User: How can an antibody grip a surface where acidic side chains lie beside aromatic rings and exposed strand backbone? The target is a bacterial UBP-type domain-containing protein, and the binder is an Fv.

Target: MDLDGACTHINALGAVTRPKKLECEDCIKIGADWVHLRTCQTCGGTRCCDSSPNRHASRHAKSSGHPVVSSAEPGERWLYCYPDDNAAEY

Starting Fv: VH: QVQLQESGPGLVKPSQTLSLTCSFSGFSFRANLAVVGWIRQPSGKGLEWLAHIDWSDITEYNPSLKSRLTISKDTSKNQVSLKITSVTAADTAVYFCAHSRIYSDNRNYWGQGTLVTVSS VL: DIQMTQSTSSLSASVGDRVTITCRASQSISNRLNWYQQKPGKAVKLLIYYASNLRSGVPSRFSGSGSGTDYTLTISSLQQEDFATYFCQQYYSYPWTFGQGTKLEIK

The two are predicted to dock like this:
């Protein structure tokens, strides 16, 4: 991609991966709730945001090294890079 | 580290235009999808949200004051400005600027505030 | 506009006490609620976001709870540095609005 002001991790994406299901895959395993969803742009998994009790998306980014998520919320078109603390609309 | 600092005239006469500047560091509007807003507090009273501006130049104003308010940004200087026209004694307050980001509710930061007195 | 009401304007307590401050919204705000601490001459500090999430670096004696229209900030064991004014704020709909504040005075 060629998004103005975006870091190299975000601009290395070809296309934005959409969620397979609108659920946090890790919350489902433990019967937990979430607030908002993020989709990992490396592996395609969808996980809960940092306003959620379990914060699975950011924990996944830390443990896997996968740098970029998209918002999986309807009507939201932004990407966020955890290591660079950088965001961009697409 | 995110920092915000308000600056203003200190003293303004009634009917004049009050101009405030928020100088910031530690984020950018584009790179962090940032929002910067203004809140005021009259002495011994509660907080009143005035306006904010986002990374796309979309503005929101408190409707009770909208006709007198203008918010703008200068991203090259890392500044946000607020103008309040036709001021009265009711506009005497401490003025704060504050920052937030769409991707993180935790990322909320305020300046220390600047006192503006409207006095004839 | 959504009105935020803090029914207690000031409250006195001793070090070590459990303190509860309440905030009521005029309509449901779906947990879009912040708690702030304000001390004279200092920048306002976010304590709690999304009704119950503790901001990083805030002592664990602070907690938030509630849903719908009724929200609570709790300090489980009051410390001398907790002397301050506490505000709730909704970010559900424009205009953003604040409670009038609860001044906490330590005996």

Expert: It has to cover the rings while replacing the hydrogen bonds that polar groups make with water. All structures and binding outcomes here are computed, not measured. H: and L: mark the binder's heavy and light chains, numbered sequentially along each, and target residues have no prefix. Each round mutates the parent, the best design so far.

User: H:A31, in CDR-H1, hydrogen-bonds through its backbone to N86 and A87. Is predicted binding lower or higher after H:A31→F?

Expert: Far lower. Phenylalanine rests against G5 and keeps the A87 bond but loses the one to N86, while L:Y49 gains a bond to the D50 backbone. The bulky ring probably disturbs the loop's fit against the strand.

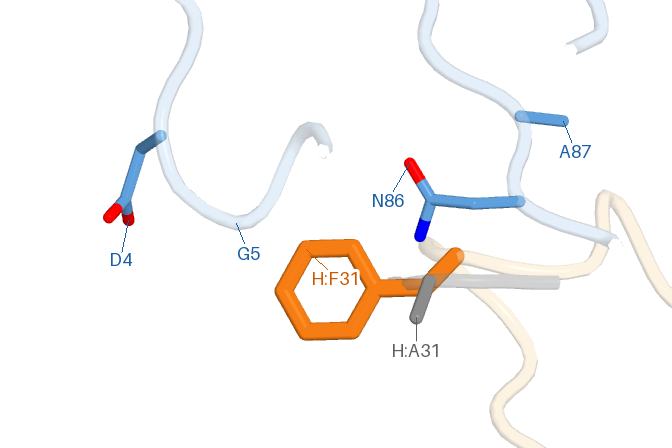
H:A31→F near D4, G5, N86 and A87, with the old side chain gray, the new one orange and target residues blue. Only one of the repeated predictions is pictured each time, with dashes for its possible hydrogen bonds; the text counts only contacts that most of the models share.

User: Nearby, H:L33 nestles against W78, A87 and A88. Does the H:L33→N variant hold the target more tightly?

Expert: Seemingly not; its predicted grip loosens greatly. No reliable pose emerges, but a polar amide is probably a poor substitute for leucine on this hydrophobic patch.

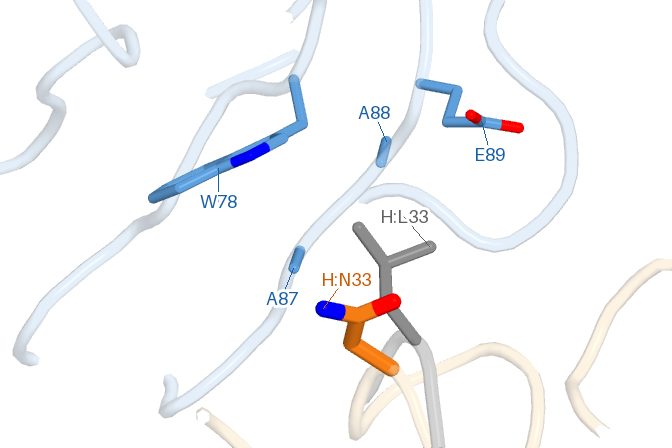
H:L33→N overlaid on the parent's pose, with W78, A87, A88 and E89.

User: H:D105, in CDR-H3, hydrogen-bonds to S51. What is the expected affinity change for H:D105→L?

Expert: A large decrease. The variant's placement is uncertain, though leucine cannot accept a hydrogen bond from serine, which may explain the loss.

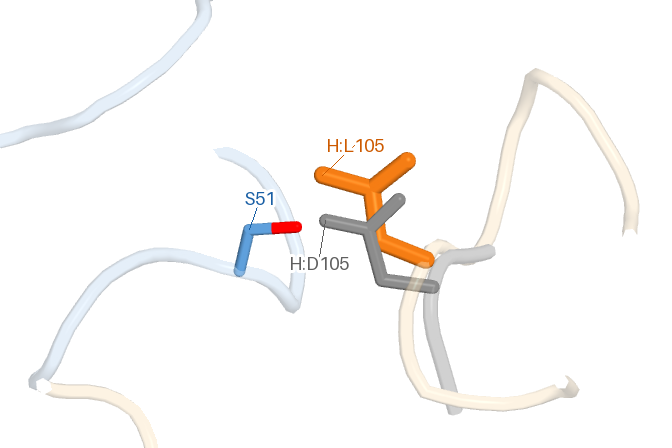
H:D105→L beside S51.

User: L:R32, in CDR-L1, only grazes H36. Which word fits the predicted binding of L:R32→T: stronger or weaker?

Expert: Stronger, and this becomes the parent. Threonine has no lasting target contact, but L:Y49 gains a bond to the D50 backbone and L:N53 settles against S51. Removing a long, charged side chain may let its neighbours sit closer.

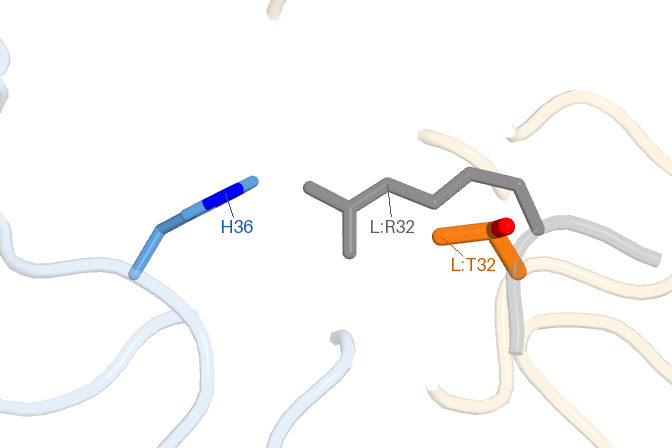
L:R32→T beside H36.

User: H:R101, in CDR-H3, forms a salt bridge with D85. What does H:R101→N do to the modelled strength of the complex?

Expert: Weakens it greatly, leaving no trustworthy pose. A short polar amide may suit this spot poorly, but charge and shape change together, so this does not show that the salt bridge is what matters.

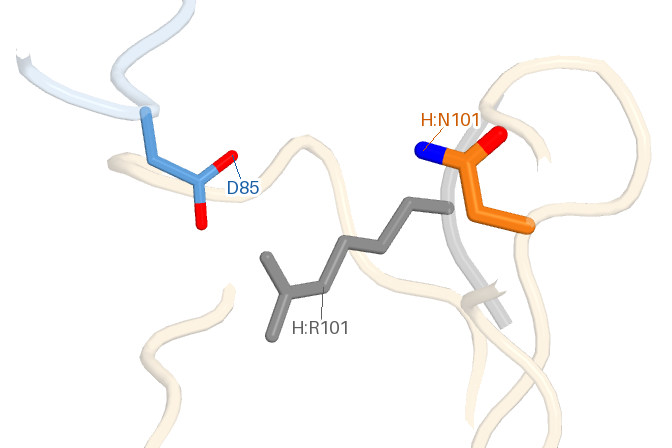
H:R101→N overlaid on the parent's pose, with D85.

User: H:N32, in CDR-H1, hydrogen-bonds to the D85 backbone. Is computed binding lower or higher after H:N32→S?

Expert: Much lower. Serine makes no persistent contact with the target. It is polar too, but probably too short to reach the backbone as the amide does.

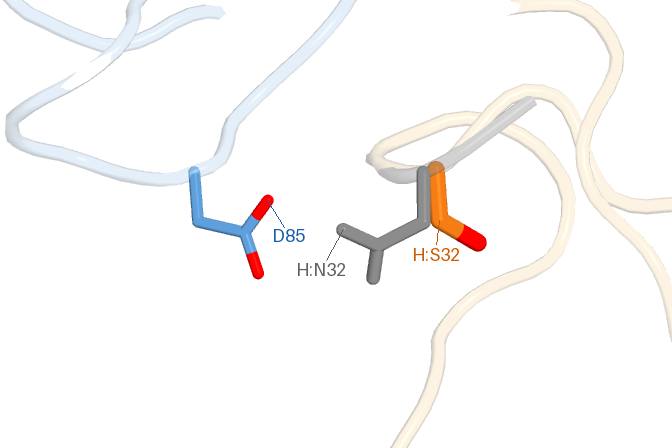
H:N32→S beside D85.

User: The framework residue L:Y49 lies against S51 and hydrogen-bonds to R55 and the D50 backbone. Does the L:Y49→N variant hold on more tightly?

Expert: Seemingly not; its modelled grip loosens sharply. Asparagine replaces those contacts with a hydrogen bond to S51. Elsewhere, the L:L54 backbone bonds to R55, and H:L33 trades A88 for E89. Tyrosine likely offers this target loop a reach and a flat surface that asparagine lacks.

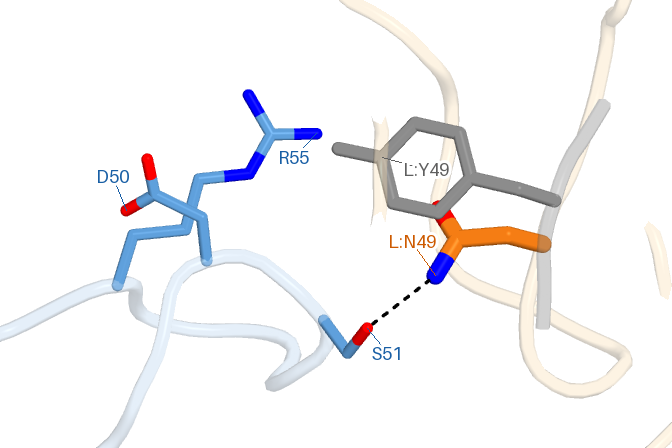
L:Y49→N with D50, S51 and R55.

User: H:Y103, in CDR-H3, presses against W78, Y80 and A87. What affinity change is expected for H:Y103→F?

Expert: A large decrease, with no dependable pose. Only the hydroxyl is removed, which suggests a role for its hydrogen bonding. This tyrosine bonds to D85 in the starting design, although that bond is not seen in the present parent.

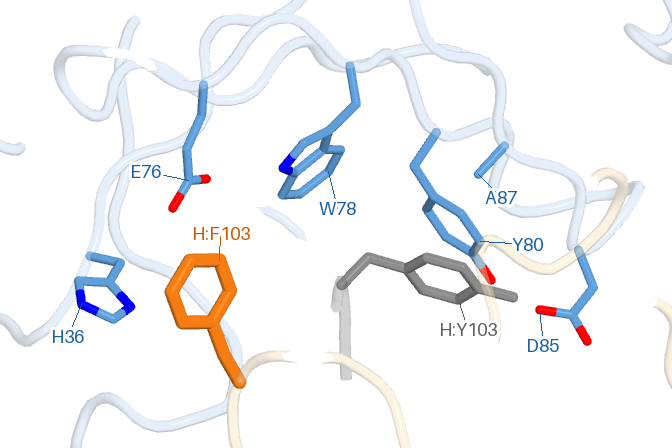
H:Y103→F overlaid on the parent's pose, with H36, E76, W78, Y80, D85 and A87.

User: L:W96, in CDR-L3, has no stable contact with the target. Is predicted binding stronger or weaker with L:W96→P?

Expert: Stronger, so it joins L:R32→T in the parent. Proline does not engage the target either, and the contacts leave the gain unexplained. An effect on loop shape is possible.

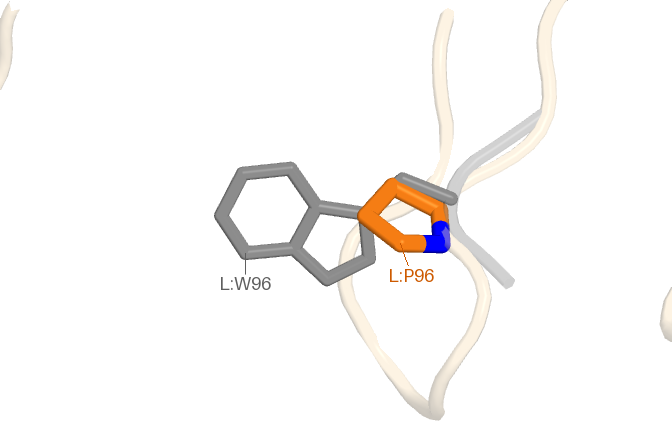
L:W96→P, with no target residue close enough to draw.

User: H:R30, in CDR-H1, leans on D4 and forms a salt bridge with it. What does H:R30→K do to the complex's predicted strength?

Expert: Nothing notable, and the parent keeps arginine. Lysine preserves both the packing and the salt bridge, so either long, positive side chain seems to serve.

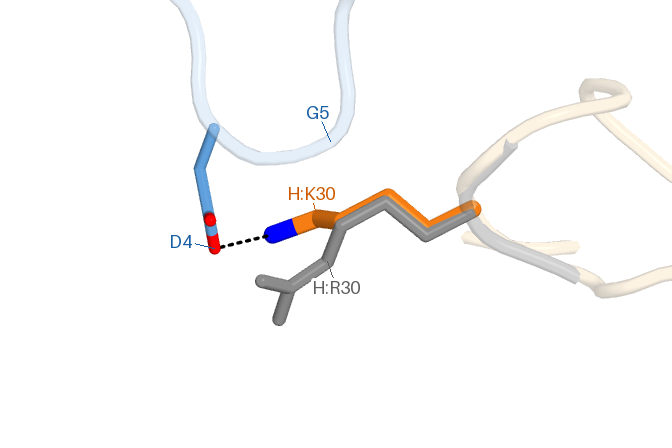
H:R30→K with D4 and G5.

User: H:R101 still pairs with D85. Is modelled binding lower or higher after H:R101→Y?

Expert: Far lower. Tyrosine finds no steady partner on the target. Its broad, rigid ring may fit badly where the flexible arginine sits.

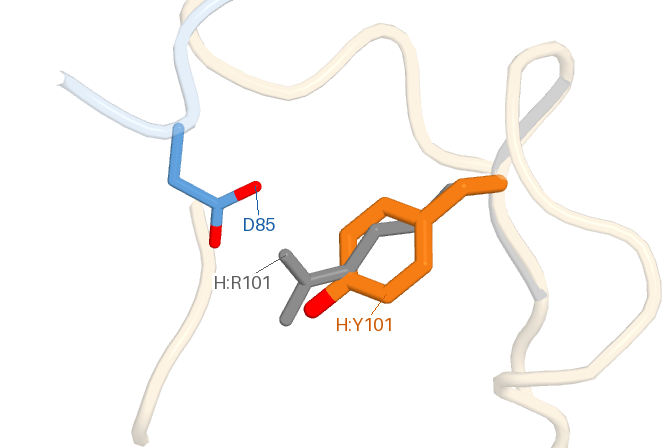
H:R101→Y beside D85.

User: L:N53, in CDR-L2, touches S51 and hydrogen-bonds to its backbone. Does the L:N53→T variant hold the target more tightly?

Expert: Seemingly not; its predicted grip loosens. Threonine keeps the hydrogen bond but loses the packing, and L:Y49 loses its bond to R55. Branching close to the backbone may alter how this region meets the target loop.

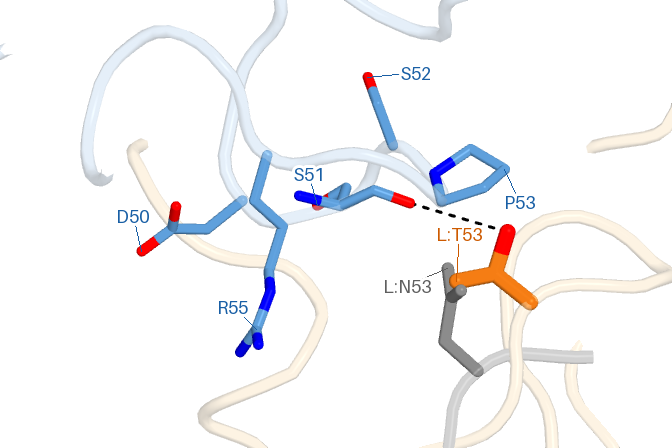
L:N53→T with D50, S51, S52, P53 and R55.

User: H:N106, in CDR-H3, makes no sustained target contact. What is the expected affinity change for H:N106→E?

Expert: An increase, and the mutation is carried into the parent. Glutamate makes no sustained contact either, so no direct interaction accounts for it. Longer-range electrostatics or loop conformation might contribute.

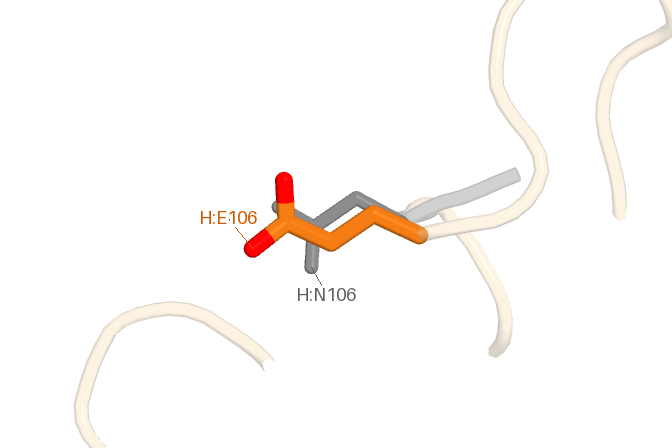
H:N106→E, with no target residue near enough to show.

User: In this parent, H:Y103 hydrogen-bonds to D85 as well as touching W78, Y80 and A87. Is computed binding stronger or weaker with H:Y103→F here?

Expert: Much weaker. Phenylalanine lies against W78, Y80 and Y82, and its backbone bonds to R38, but the D85 and A87 contacts are gone. The hydroxyl probably helps hold the ring in position, consistent with the loss in both parents.

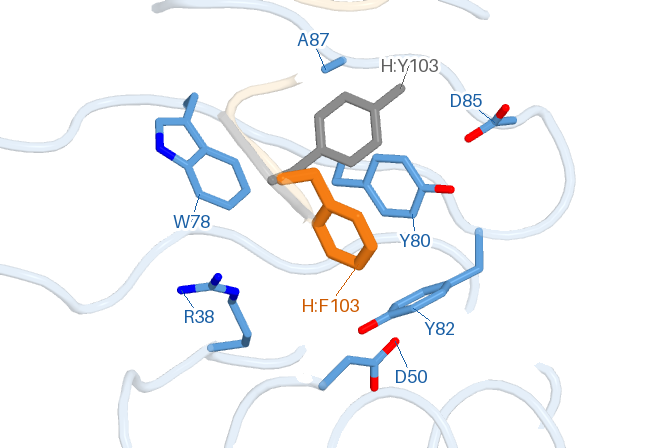
H:Y103→F with R38, D50, W78, Y80, Y82, D85 and A87.

User: L:Y49 now rests on S51 and bonds to R55. What does L:Y49→D do to the modelled strength of the complex?

Expert: Weakens it greatly. Aspartate only brushes S51, while H:E106 gains a salt bridge with R55 but also sits near the like-charged D50. As with asparagine, a short polar side chain seems unable to replace the tyrosine.

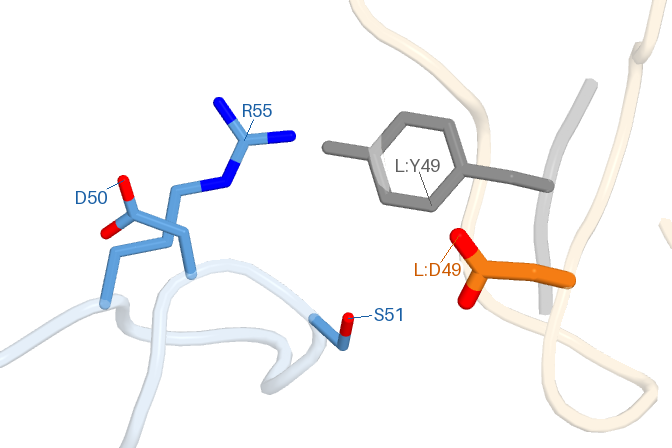
L:Y49→D with D50, S51 and R55.

User: Returning to H:R101 and its salt bridge with D85, does the H:R101→L variant hold on more tightly?

Expert: Seemingly not; its predicted grip stays similar, and the parent is unchanged. Leucine has no lasting target contact, so the salt bridge appears dispensable. Leucine may mimic arginine's aliphatic stem in a way that asparagine and tyrosine cannot.

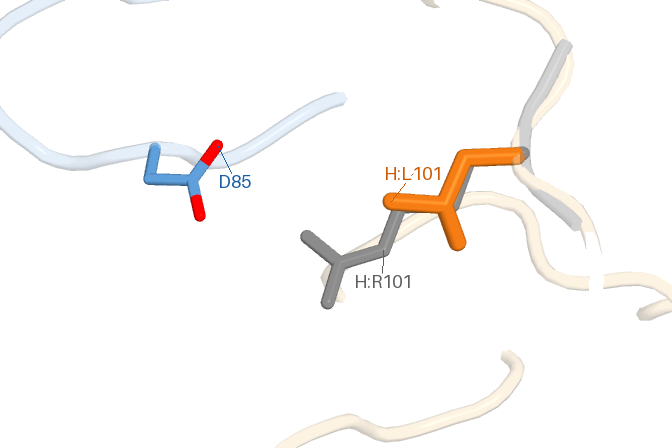
H:R101→L beside D85.

User: Which design comes out best overall?

Expert: The one carrying L:R32→T + L:W96→P + H:N106→E. It is predicted to bind far better than the start, with a confidently modelled interface, although none of the new side chains steadily touches the target.

Final Fv: VH: QVQLQESGPGLVKPSQTLSLTCSFSGFSFRANLAVVGWIRQPSGKGLEWLAHIDWSDITEYNPSLKSRLTISKDTSKNQVSLKITSVTAADTAVYFCAHSRIYSDERNYWGQGTLVTVSS VL: DIQMTQSTSSLSASVGDRVTITCRASQSISNTLNWYQQKPGKAVKLLIYYASNLRSGVPSRFSGSGSGTDYTLTISSLQQEDFATYFCQQYYSYPPTFGQGTKLEIK

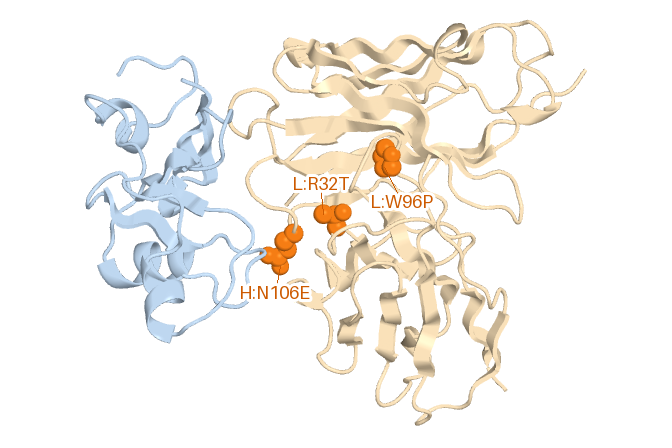
The whole final complex, with the target pale blue, the binder pale orange and side chains that differ from the start as orange spheres.

User: What does this target want from a binder?

Expert: Along the target's strands, the predictions favor a small residue at H:31 for backbone pairing, asparagine at H:32 to reach the D85 backbone, and hydrophobic leucine at H:33 over W78 and A87. At H:103 they favor tyrosine, with its ring against W78 and Y80 and its hydroxyl available to D85.

Around S51 and R55, they favor a hydrogen-bond acceptor like aspartate at H:105, tyrosine at L:49 and asparagine at L:53. Arginine or lysine serves at H:30 opposite D4, and arginine or leucine at H:101. H:W55, H:I102, H:R107 and L:Y50 also contact the target, but their preferences are untested.

The predictions argue against bulk at H:31, asparagine or tyrosine at H:101, shortening the side chains that reach polar partners, and removing the H:Y103 hydroxyl. They favor keeping the central contacts intact and seeking gains around them, as with threonine at L:32, proline at L:96 and glutamate at H:106.